# Substitutions in a minibinder against a bacterial type-4 uracil-DNA glycosylase

The target was a bacterial type-4 uracil-DNA glycosylase, a repair enzyme that removes uracil from DNA. The binder was an 83-residue miniprotein. All structures and binding effects described here were computed, and none was measured.

Target sequence: MQTPLDEQLEKVATLNELKQLCEHYLGSEVSKGEKFVFGEGSPQAEVMIIGEAPGVQEAKTGRPFVGNAGKLLNTLLNQIGLEREQIYISNILKTHPSGNRKPYRGEIKKELPFLLRQIELLRPKLLVLLGATALQALYDPKAKITELRGNWIEVKNLPTFVTYHPAAALRDETKKKTLEHDFSKLQERLASAV

Starting binder sequence: NFFKNLDDEQLEGLFYYLGYNDEDNDEEPSESAEKLMEQVMEKVAEIWDKNVELQAKIFKVYKESIDDKEKFKKELREFIASQ

A model of the two together, with the target as the first chain:
Amino acid sequence: MQTPLDEQLEKVATLNELKQLCEHYLGSEVSKGEKFVFGEGSPQAEVMIIGEAPGVQEAKTGRPFVGNAGKLLNTLLNQIGLEREQIYISNILKTHPSGNRKPYRGEIKKELPFLLRQIELLRPKLLVLLGATALQALYDPKAKITELRGNWIEVKNLPTFVTYHPAAALRDETKKKTLEHDFSKLQERLASAV
Amino acid sequence: NFFKNLDDEQLEGLFYYLGYNDEDNDEEPSESAEKLMEQVMEKVAEIWDKNVELQAKIFKVYKESIDDKEKFKKELREFIASQ
């Protein structure tokens, strides 16, 4: 007898168990030669960063944020004194949309339950949302990234910082400067926490 | 180069792709637009993904031609010809 996905999600107790369930349900969604991308980082991370979806390099390696946008993210994290090993990084989607396109709403609905469970199991102290897809999926489908970036909101009863996706900053120098400024605001909040 | 060989239908697919991936756009593509997007990106995705400078320049052409497919196709062909 087949158990509904929601029931199976409730039964997992660890990130490793969740990863196995995710691979079971989403494994057929992965294109030939690509890997699904669950996320990575410390299971005790206090900061969880959530982007949009894997790109080509992420799908080849099975790791989040390792392409050009990921390199910019690493630079920004290092500038504010954070290492990837201290935080947790994942995406709304675990599978690579063809052509690095923005996810369709149906793809988000299918994959989002895994991310939501990931947040529950990780129990971070705060979230960072990178870009409109993550903002709209987790906060409000009508929210505008240009209005909320640089601000704190509440998602799943967690303080949540919103900023541009690094991929957009690679294409737009003005957004790159804004993203750098937003990360300095994030640093100020993290430094003031006691 | 590879972009010089795109026909009008493939350039329309690229127009729809750029519009959908514009962070300021929250509308889903139609089924016909989706098919054209997927067809052209199947051909160019690997080159596209590796060349961030080219992406930025082509997005600029799109932003200057937003909501005008025919203007986009014309200006993109002129941009490609100048390369």
């Amino acid at each position: 007898m087949q158990t509904p996905l929601d029931e199976q999600l409730e039964k997992v107790a660890t990130l490793n168990e969740l990863k196995q369930l995710c691979e079971h349900y989403l494994g057929s969604e992965v294109s030939k030669g690509e890997k699904f991308v669950f996320g990575e980082g410390s299971p005790q991370a206090e900061v969880m960063i959530i982007g949009e979806a894997p790109g080509v390099q992420e799908a080849k390696t099975g790791r989040p944020f390792v392409g050009n946008a990921g390199k910019l993210l690493n630079t920004l994290l290092n500038q504010i004194g954070l290492e990837r090993e201290q935080i947790y990084i994942s995406n709304i989607l675990k599978t690579h949309p063809s052509g690095n396109r923005k996810p369709y709403r149906g793809e988000i609905k299918k994959e989002l339950p895994f991310l939501l469970r990931q947040i529950e199991l990780l129990r971070p102290k705060l979230l960072v949302l990178l870009g409109a897809t993550a903002l709209q999926a987790l906060y409000d489908p009508k929210a505008k990234i240009t209005e909320l970036r640089g601000n704190w909101i509440e998602v799943k009863n967690l303080p949540t910082f919103v900023t541009y996706h690094p991929a957009a900053a690679l294409r737009d120098e003005t957004k790159k400067k804004t993203l750098e400024h937003d990360f300095s605001k994030l640093q100020e909040r993290l430094a003031s926490a006691v | 180069n590879f972009f010089k060989n795109l026909d009008d239908e493939q350039l329309e697919g690229l127009f729809y792709y750029l519009g959908y991936n514009d962070e300021d756009n929250d509308e889903e593509p139609s089924e016909s637009a989706e098919k054209l997007m997927e067809q052209v990106m199947e051909k160019v995705a690997e080159i596209w993904d590796k060349n961030v400078e080219l992406q930025a320049k082509i997005f600029k052409v799109y932003k200057e031609s937003i909501d005008d497919k025919e203007k986009f196709k014309k200006e993109l062909r002129e941009f490609i010809a100048s390369q």

The site on the target included a loop running from S98 to Y104, the adjoining R105, and helical residues such as N68, A132, I145, A168, L170 and R171. In the starting model, binder Y17, Y20 and N21 in helix 1 lay against that loop. The binder's own loop, including E23, N25, D26 and E28, followed, and helix 2 ran past target Y104 and G99. In helix 3, binder V52, A56 and F59 met the surface around target L170 and R171.

Each step was made on, and compared with, the best design up to that point, called the reference. Substitutions always refer to the binder.

## Step 1: D24E and F59Y

With D24E in the loop and F59Y in helix 3, predicted affinity rose. Binder D24 had only grazed target T146, whereas the longer glutamate packed against it. Y59 lay against target R171 as phenylalanine had, and binder E23 gained contact with target A168.

Extra reach at position 24 and a more polar ring beside the arginine were both plausible contributors, but this step could not separate them. Both substitutions entered the reference.

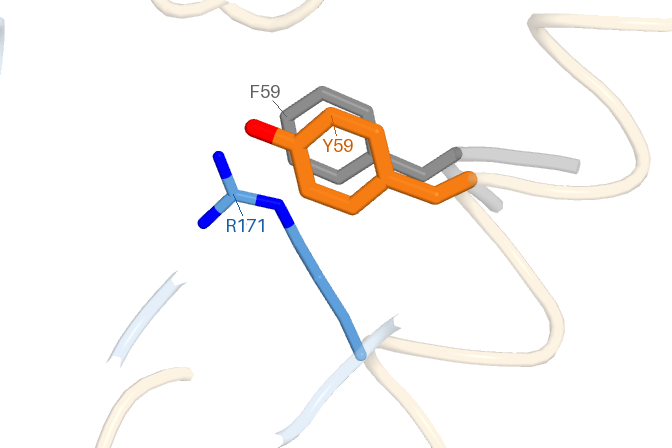
F59Y beside target R171, with the old side chain in gray, the new one in orange and target residues in blue. In every panel, a dashed line is a polar contact in that particular model; the text goes by what most predictions agree on, which may be fewer bonds.

## Step 2: Y59L

Y59L ranked lower than the reference. Leucine still packed against target R171, and binder Q55 joined it there, but binder E23 lost its contact with target A168. An aromatic ring can lie flat against an arginine's guanidinium group, and leucine may have been a poorer partner for lack of such a face. Y59 was retained.

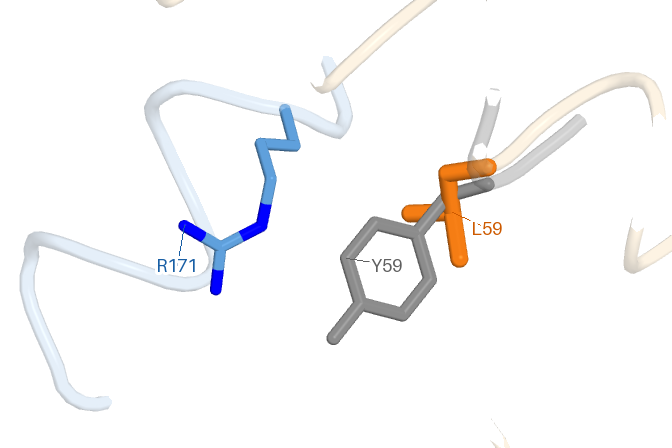
Y59L beside target R171.

## Step 3: Q55K

Predicted affinity fell sharply with Q55K in helix 3. Glutamine had made only marginal contact with target R171, yet the lysine variant could not be placed reliably on the target. So little contact was at stake that the added positive charge, close to the arginine, was the likelier cause. The substitution was discarded.

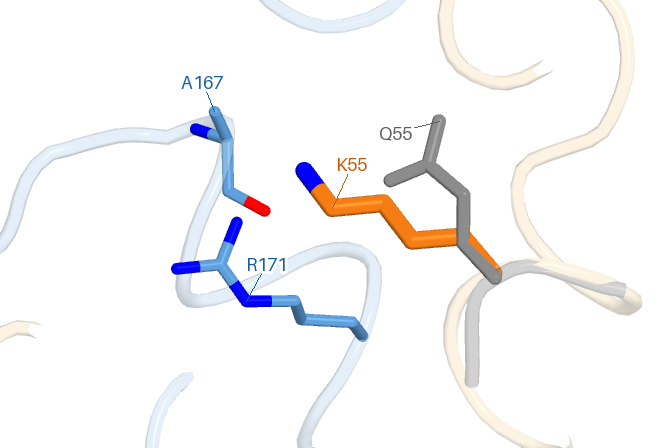
Q55K near target A167 and R171, with the variant superimposed on the earlier design's pose.

## Step 4: E23R and D26L

The loop substitutions E23R and D26L together ranked far lower. In the reference, binder E23 packed against target I145 and A168, and the backbone of D26 hydrogen-bonded to target R105. The variant had no dependable binding mode. It removed two negative charges and added a positive one opposite a surface rich in lysine and arginine, which suggested an electrostatic penalty, although the share of each substitution was unknown. Neither was kept.

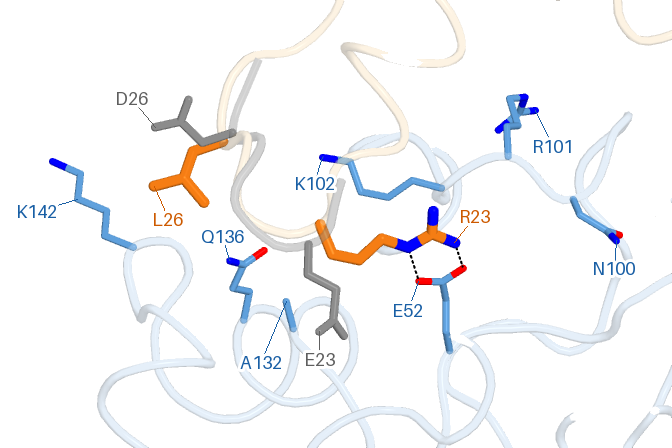
E23R and D26L with target E52, N100, R101, K102, A132, Q136 and K142.

## Step 5: Y20K and V52E

Combining Y20K in helix 1 with V52E in helix 3 caused a large fall in predicted affinity. Binder Y20 had packed against target K102 and Y104, with hydrogen bonds from its backbone to K102 and from its side chain to the backbone of target P103. Binder V52 had rested on target N68 and L170.

The pose of the variant was uncertain. Each substitution put a charge where an uncharged side chain had packed, so either could have been responsible. The reference was unchanged.

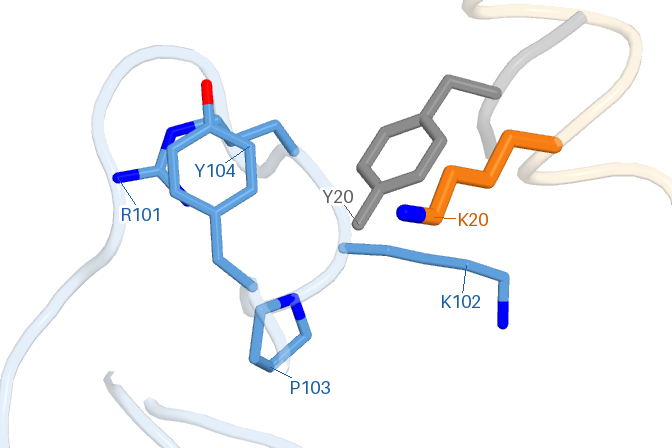
Y20K beside target R101, K102, P103 and Y104.

## Step 6: K50D

K50D in helix 2 left predicted affinity essentially unchanged. Neither lysine nor aspartate made a persistent contact with the target. Making the binder more negative therefore seemed to offer little at a position that did not engage the site, and K50 stayed.

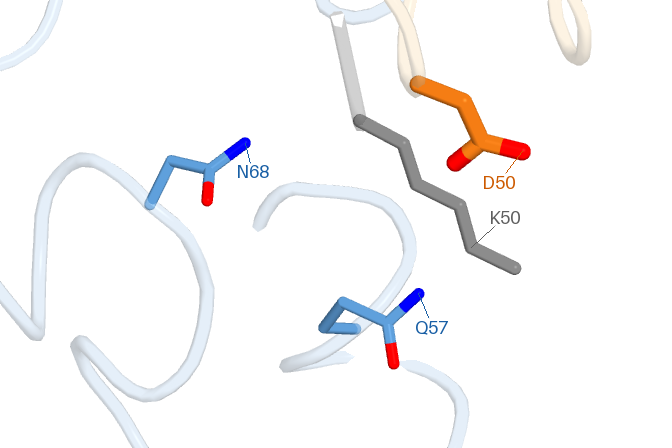
K50D with target Q57 and N68.

## Step 7: N25Y and E34V

The variant with N25Y in the loop and E34V in helix 2 ranked level with the reference. The backbone hydrogen bond from binder N25 to target K102 gave way to a glancing contact. Valine packed on target Y104 as glutamate had, and binder M37 also reached that ring. Elsewhere, binder D26 and E28 lost their hydrogen bonds to target R105, and binder P29 left Y104.

The new packing may have offset the looser loop, but the individual effects were unresolved. The pair was not adopted.

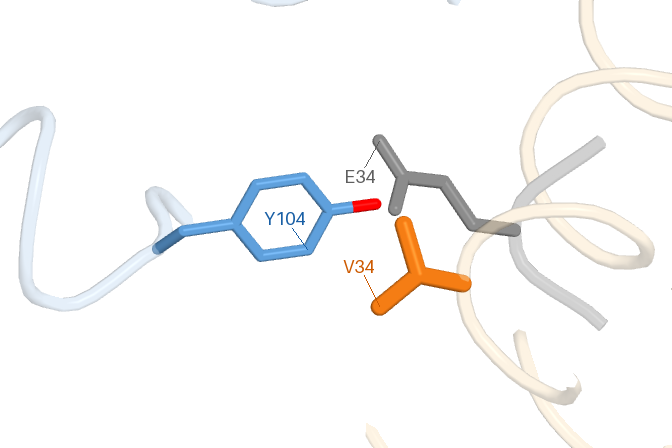
E34V beside target Y104.

## Step 8: Y20L and E46K

Y20L with E46K ranked far below the reference, and no reliable complex was predicted. Leucine lacked the ring and hydroxyl with which binder Y20 had engaged target K102, P103 and Y104. Binder E46, in helix 2, had no lasting target contact.

This pointed to the loss of tyrosine as the more probable cause, although a longer-range effect of the charge reversal could not be excluded. Both substitutions were dropped.

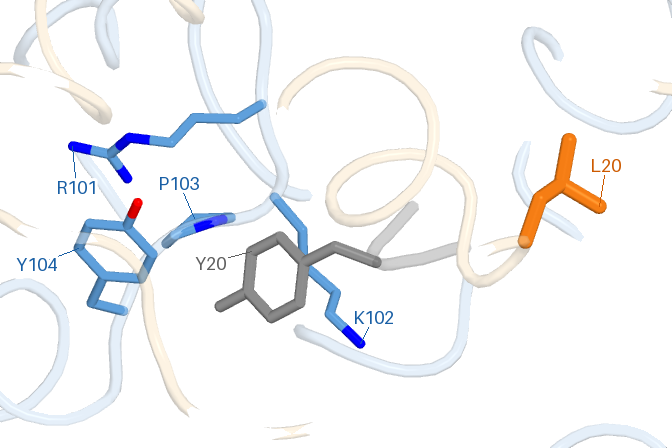
Y20L near target R101, K102, P103 and Y104, with the variant overlaid on the earlier design's pose.

## Step 9: Y59E

Predicted affinity fell steeply with Y59E. Tyrosine had packed against target R171, and although glutamate could in principle form a salt bridge there, the variant found no well-defined pose. The position apparently needed packing surface more than an opposite charge, and the neighboring target D172 may also have repelled the carboxylate. Y59 remained.

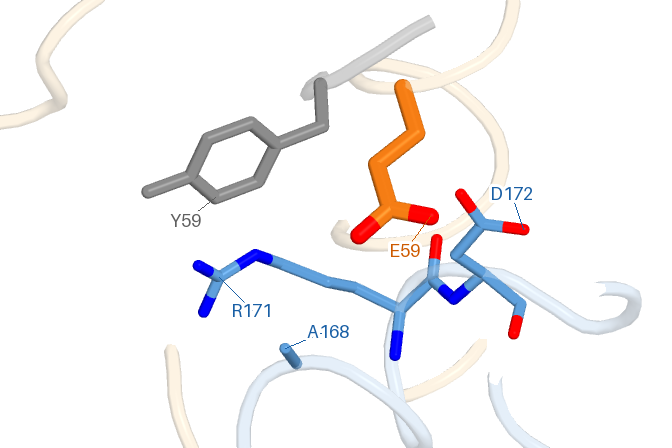
Y59E near target A168, R171 and D172, with the variant placed on the earlier design's pose.

## Step 10: D26F and A56R

D26F in the loop and A56R in helix 3 together raised predicted affinity. Binder F26 kept the backbone hydrogen bond to target R105 and added packing against target Q136, K142, A143 and K144. R56 packed on target R171, as alanine had.

The phenylalanine covered a patch that aspartate had left unused, and the aliphatic portions of lysine and glutamine side chains can suit such a ring. This was the more visible change, but a contribution from R56 remained possible. Both substitutions were carried forward.

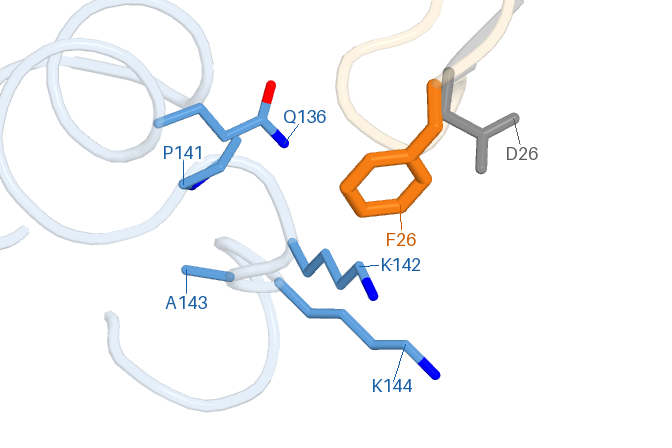
D26F with target Q136, P141, K142, A143 and K144.

## Step 11: E34K

E34K ranked higher and became part of the reference. Lysine packed on target Y104, as glutamate had. Meanwhile, binder F26 lost its backbone hydrogen bond to target R105, and binder E28 lost its salt bridge and packing with the same arginine.

These contacts did not account for the improvement. A cation may have suited the face of the tyrosine ring better than an anion did, but that remained an inference.

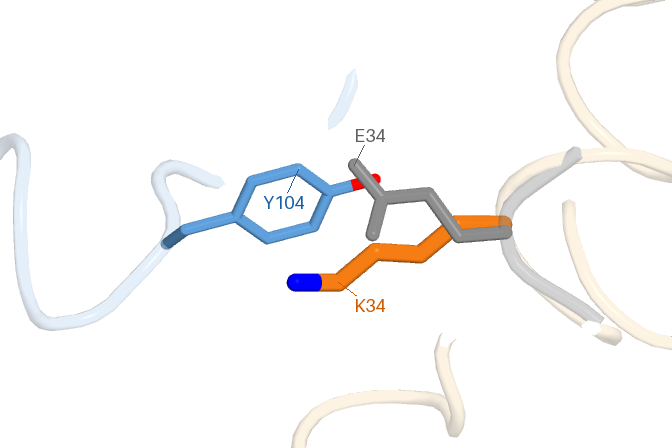
E34K beside target Y104.

## Step 12: Y59F

Restoring phenylalanine with Y59F lowered predicted affinity. The ring still packed against target R171, and binder E28 regained packing on target R105, so no lost contact explained the fall. Because only the hydroxyl was removed, the comparison supported a benefit from tyrosine itself, perhaps through better compatibility with the polar surroundings of the arginine. Y59 was kept.

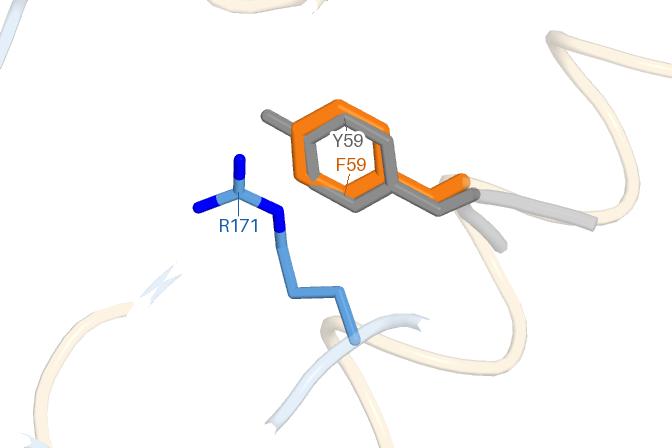
Y59F beside target R171.

## Step 13: E23W and N25D

The loop variant carrying E23W and N25D ranked far lower and could not be positioned with confidence. In the reference, binder E23 hydrogen-bonded to the backbone of target A132 and packed on target A168, while the backbone of binder N25 bonded to target K102. Tryptophan was much bulkier than glutamate and had no carboxylate to accept a hydrogen bond, but the pair alone could not assign the loss. Neither substitution was retained.

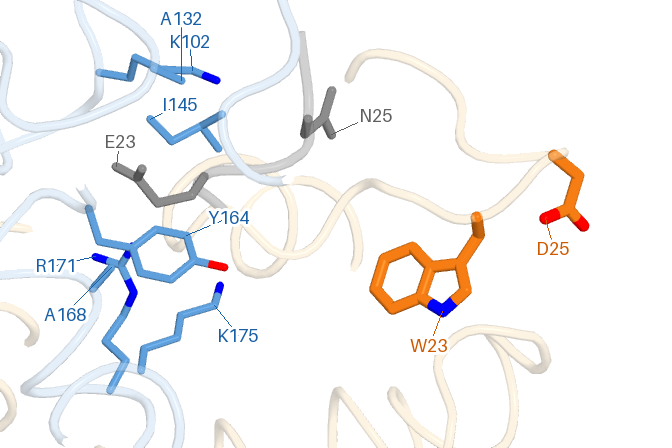
E23W and N25D with target K102, A132, I145, Y164, A168, R171 and K175, the variant superimposed on the earlier design's pose.

## Step 14: Q55Y

Q55Y made no clear difference to predicted affinity. Tyrosine packed on target R171, as glutamine did in this reference. Salt bridges formed from binder E23 to target R171 and from binder E28 to target R105, and the backbone of binder W48 bonded to target N68, while binder V52 lost contact with target L170.

Position 55 thus tolerated a large neutral side chain, consistent with charge having been the difficulty with lysine. Q55 stayed in place.

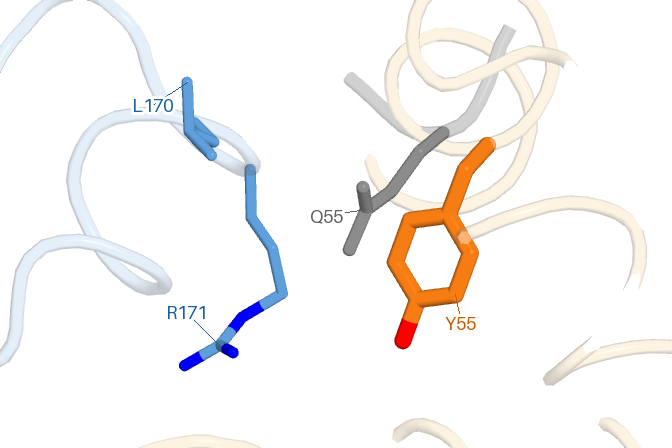
Q55Y near target L170 and R171.

## Step 15: Y20W and Y59I

With Y20W and Y59I, the design ranked about the same. Binder W20 preserved the packing on target K102 and Y104 and the backbone hydrogen bond to K102, while its side-chain bond went to the backbone of K102 instead of P103. I59 made only slight contact with target R171. The binder loop also shifted: D22 bonded through its backbone to target K102, E23 exchanged target A132 and A168 for a salt bridge with target K175, and E24 left target T146.

Tryptophan appeared able to fill the role of Y20. Given the other results at position 59, it or the shifted loop may have compensated for isoleucine, but neither substitution was tested alone. The pair was not carried forward.

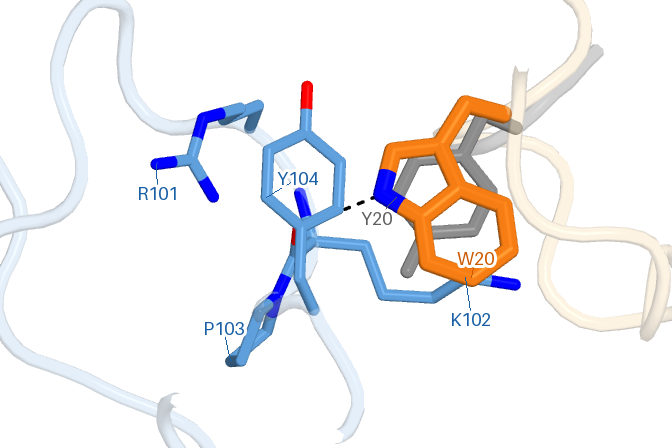
Y20W beside target R101, K102, P103 and Y104.

## Step 16: M41E

Predicted affinity held steady with M41E in helix 2. Methionine had packed on target S98, G99 and R101. Glutamate kept the contacts with S98 and G99 and added a hydrogen bond to S98, but no longer reached R101. Salt bridges also appeared from binder E28 to target R105 and from binder R56 to target E173. The polar gains may have been balanced by lost packing and the cost of desolvating charges. M41 was retained.

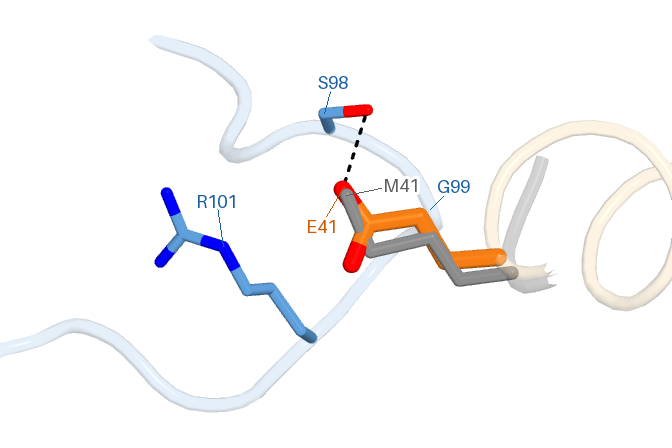
M41E beside target S98, G99 and R101.

## Step 17: N25D

On its own, N25D ranked lower. The backbone hydrogen bond to target K102 disappeared, leaving aspartate without a stable contact. Binder E23 lost target A132 and A168, and binder F26 lost target Q136, although binder E24 gained a hydrogen bond to target T146 and binder E28 a salt bridge with target R105.

The N25Y variant had also lost the K102 bond without an overall penalty, so the wider rearrangement of an already acidic loop was a more plausible cause. The fall was smaller than in step 13, implying that E23W had added to that loss. N25 was kept.

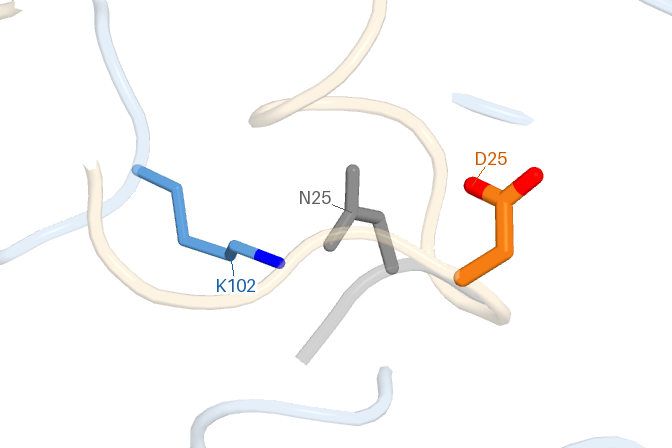
N25D near target K102.

## Step 18: E23K

E23K produced a large fall in predicted affinity. The hydrogen bond to the backbone of target A132 and the packing on target A168 were replaced by a backbone hydrogen bond to target K102. Binder F26 moved off target K144 and onto target R105 and I108, and binder E28 packed on R105. Binder E24 lost target T146, and binder Q55 lost target R171.

Along with the arginine and tryptophan variants, this suggested that the glutamate helped hold the loop in position. The substitution was rejected.

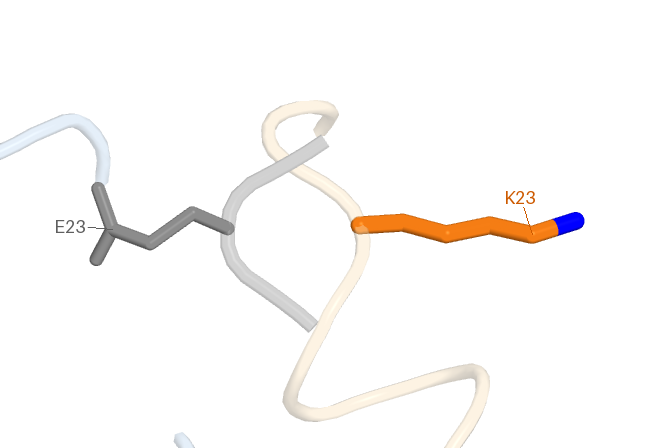
E23K, with the old binder laid onto the new pose and no target residue close enough to be drawn.

## The resulting design

The best design was the reference established in step 11, carrying D24E, D26F, E34K, A56R and F59Y. It ranked far higher than the starting binder, and its interface was predicted with confidence.

Final binder sequence: NFFKNLDDEQLEGLFYYLGYNDEENFEEPSESAKKLMEQVMEKVAEIWDKNVELQRKIYKVYKESIDDKEKFKKELREFIASQ

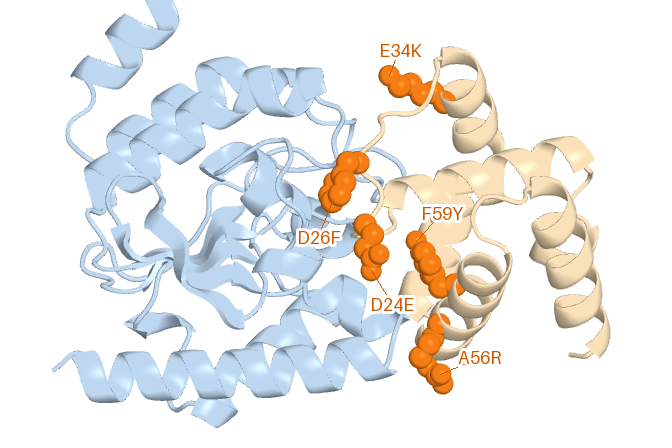
The whole final complex, with the target in pale blue, the binder in pale orange and the side chains that differ from the start as orange spheres.

## What the predictions favored at this site

Against the target loop from G99 to Y104, the predictions favored an aromatic side chain able to donate a hydrogen bond at binder position 20, either tyrosine or possibly tryptophan. Binder Y17 and N21 added hydrogen bonds to the same loop but were not varied. Lysine was preferred to glutamate at position 34, against target Y104, while position 41 accepted methionine or glutamate.

In the binder loop, the predictions favored glutamate at position 23, facing target A132 and A168, and asparagine over aspartate at position 25. E24 against target T146 and F26 against target Q136 and K144 each belonged to a pair that raised predicted affinity, though neither was isolated.

Around target R171, tyrosine was the best-supported choice at binder position 59, ahead of phenylalanine, leucine and especially glutamate. Position 55 suited a neutral side chain, whereas arginine was accommodated at position 56. Valine at position 52 supplied packing on target N68 and L170.

The clearest substitutions to avoid were lysine at position 23 or 55 and glutamate at position 59. Arginine or tryptophan at 23, lysine or leucine at 20, leucine at 26 and glutamate at 52 were also suspect, although each appeared only in a pair. Overall, the predictions favored aromatic packing and charges chosen for their immediate surroundings, and additional salt bridges did not by themselves make a design rank higher.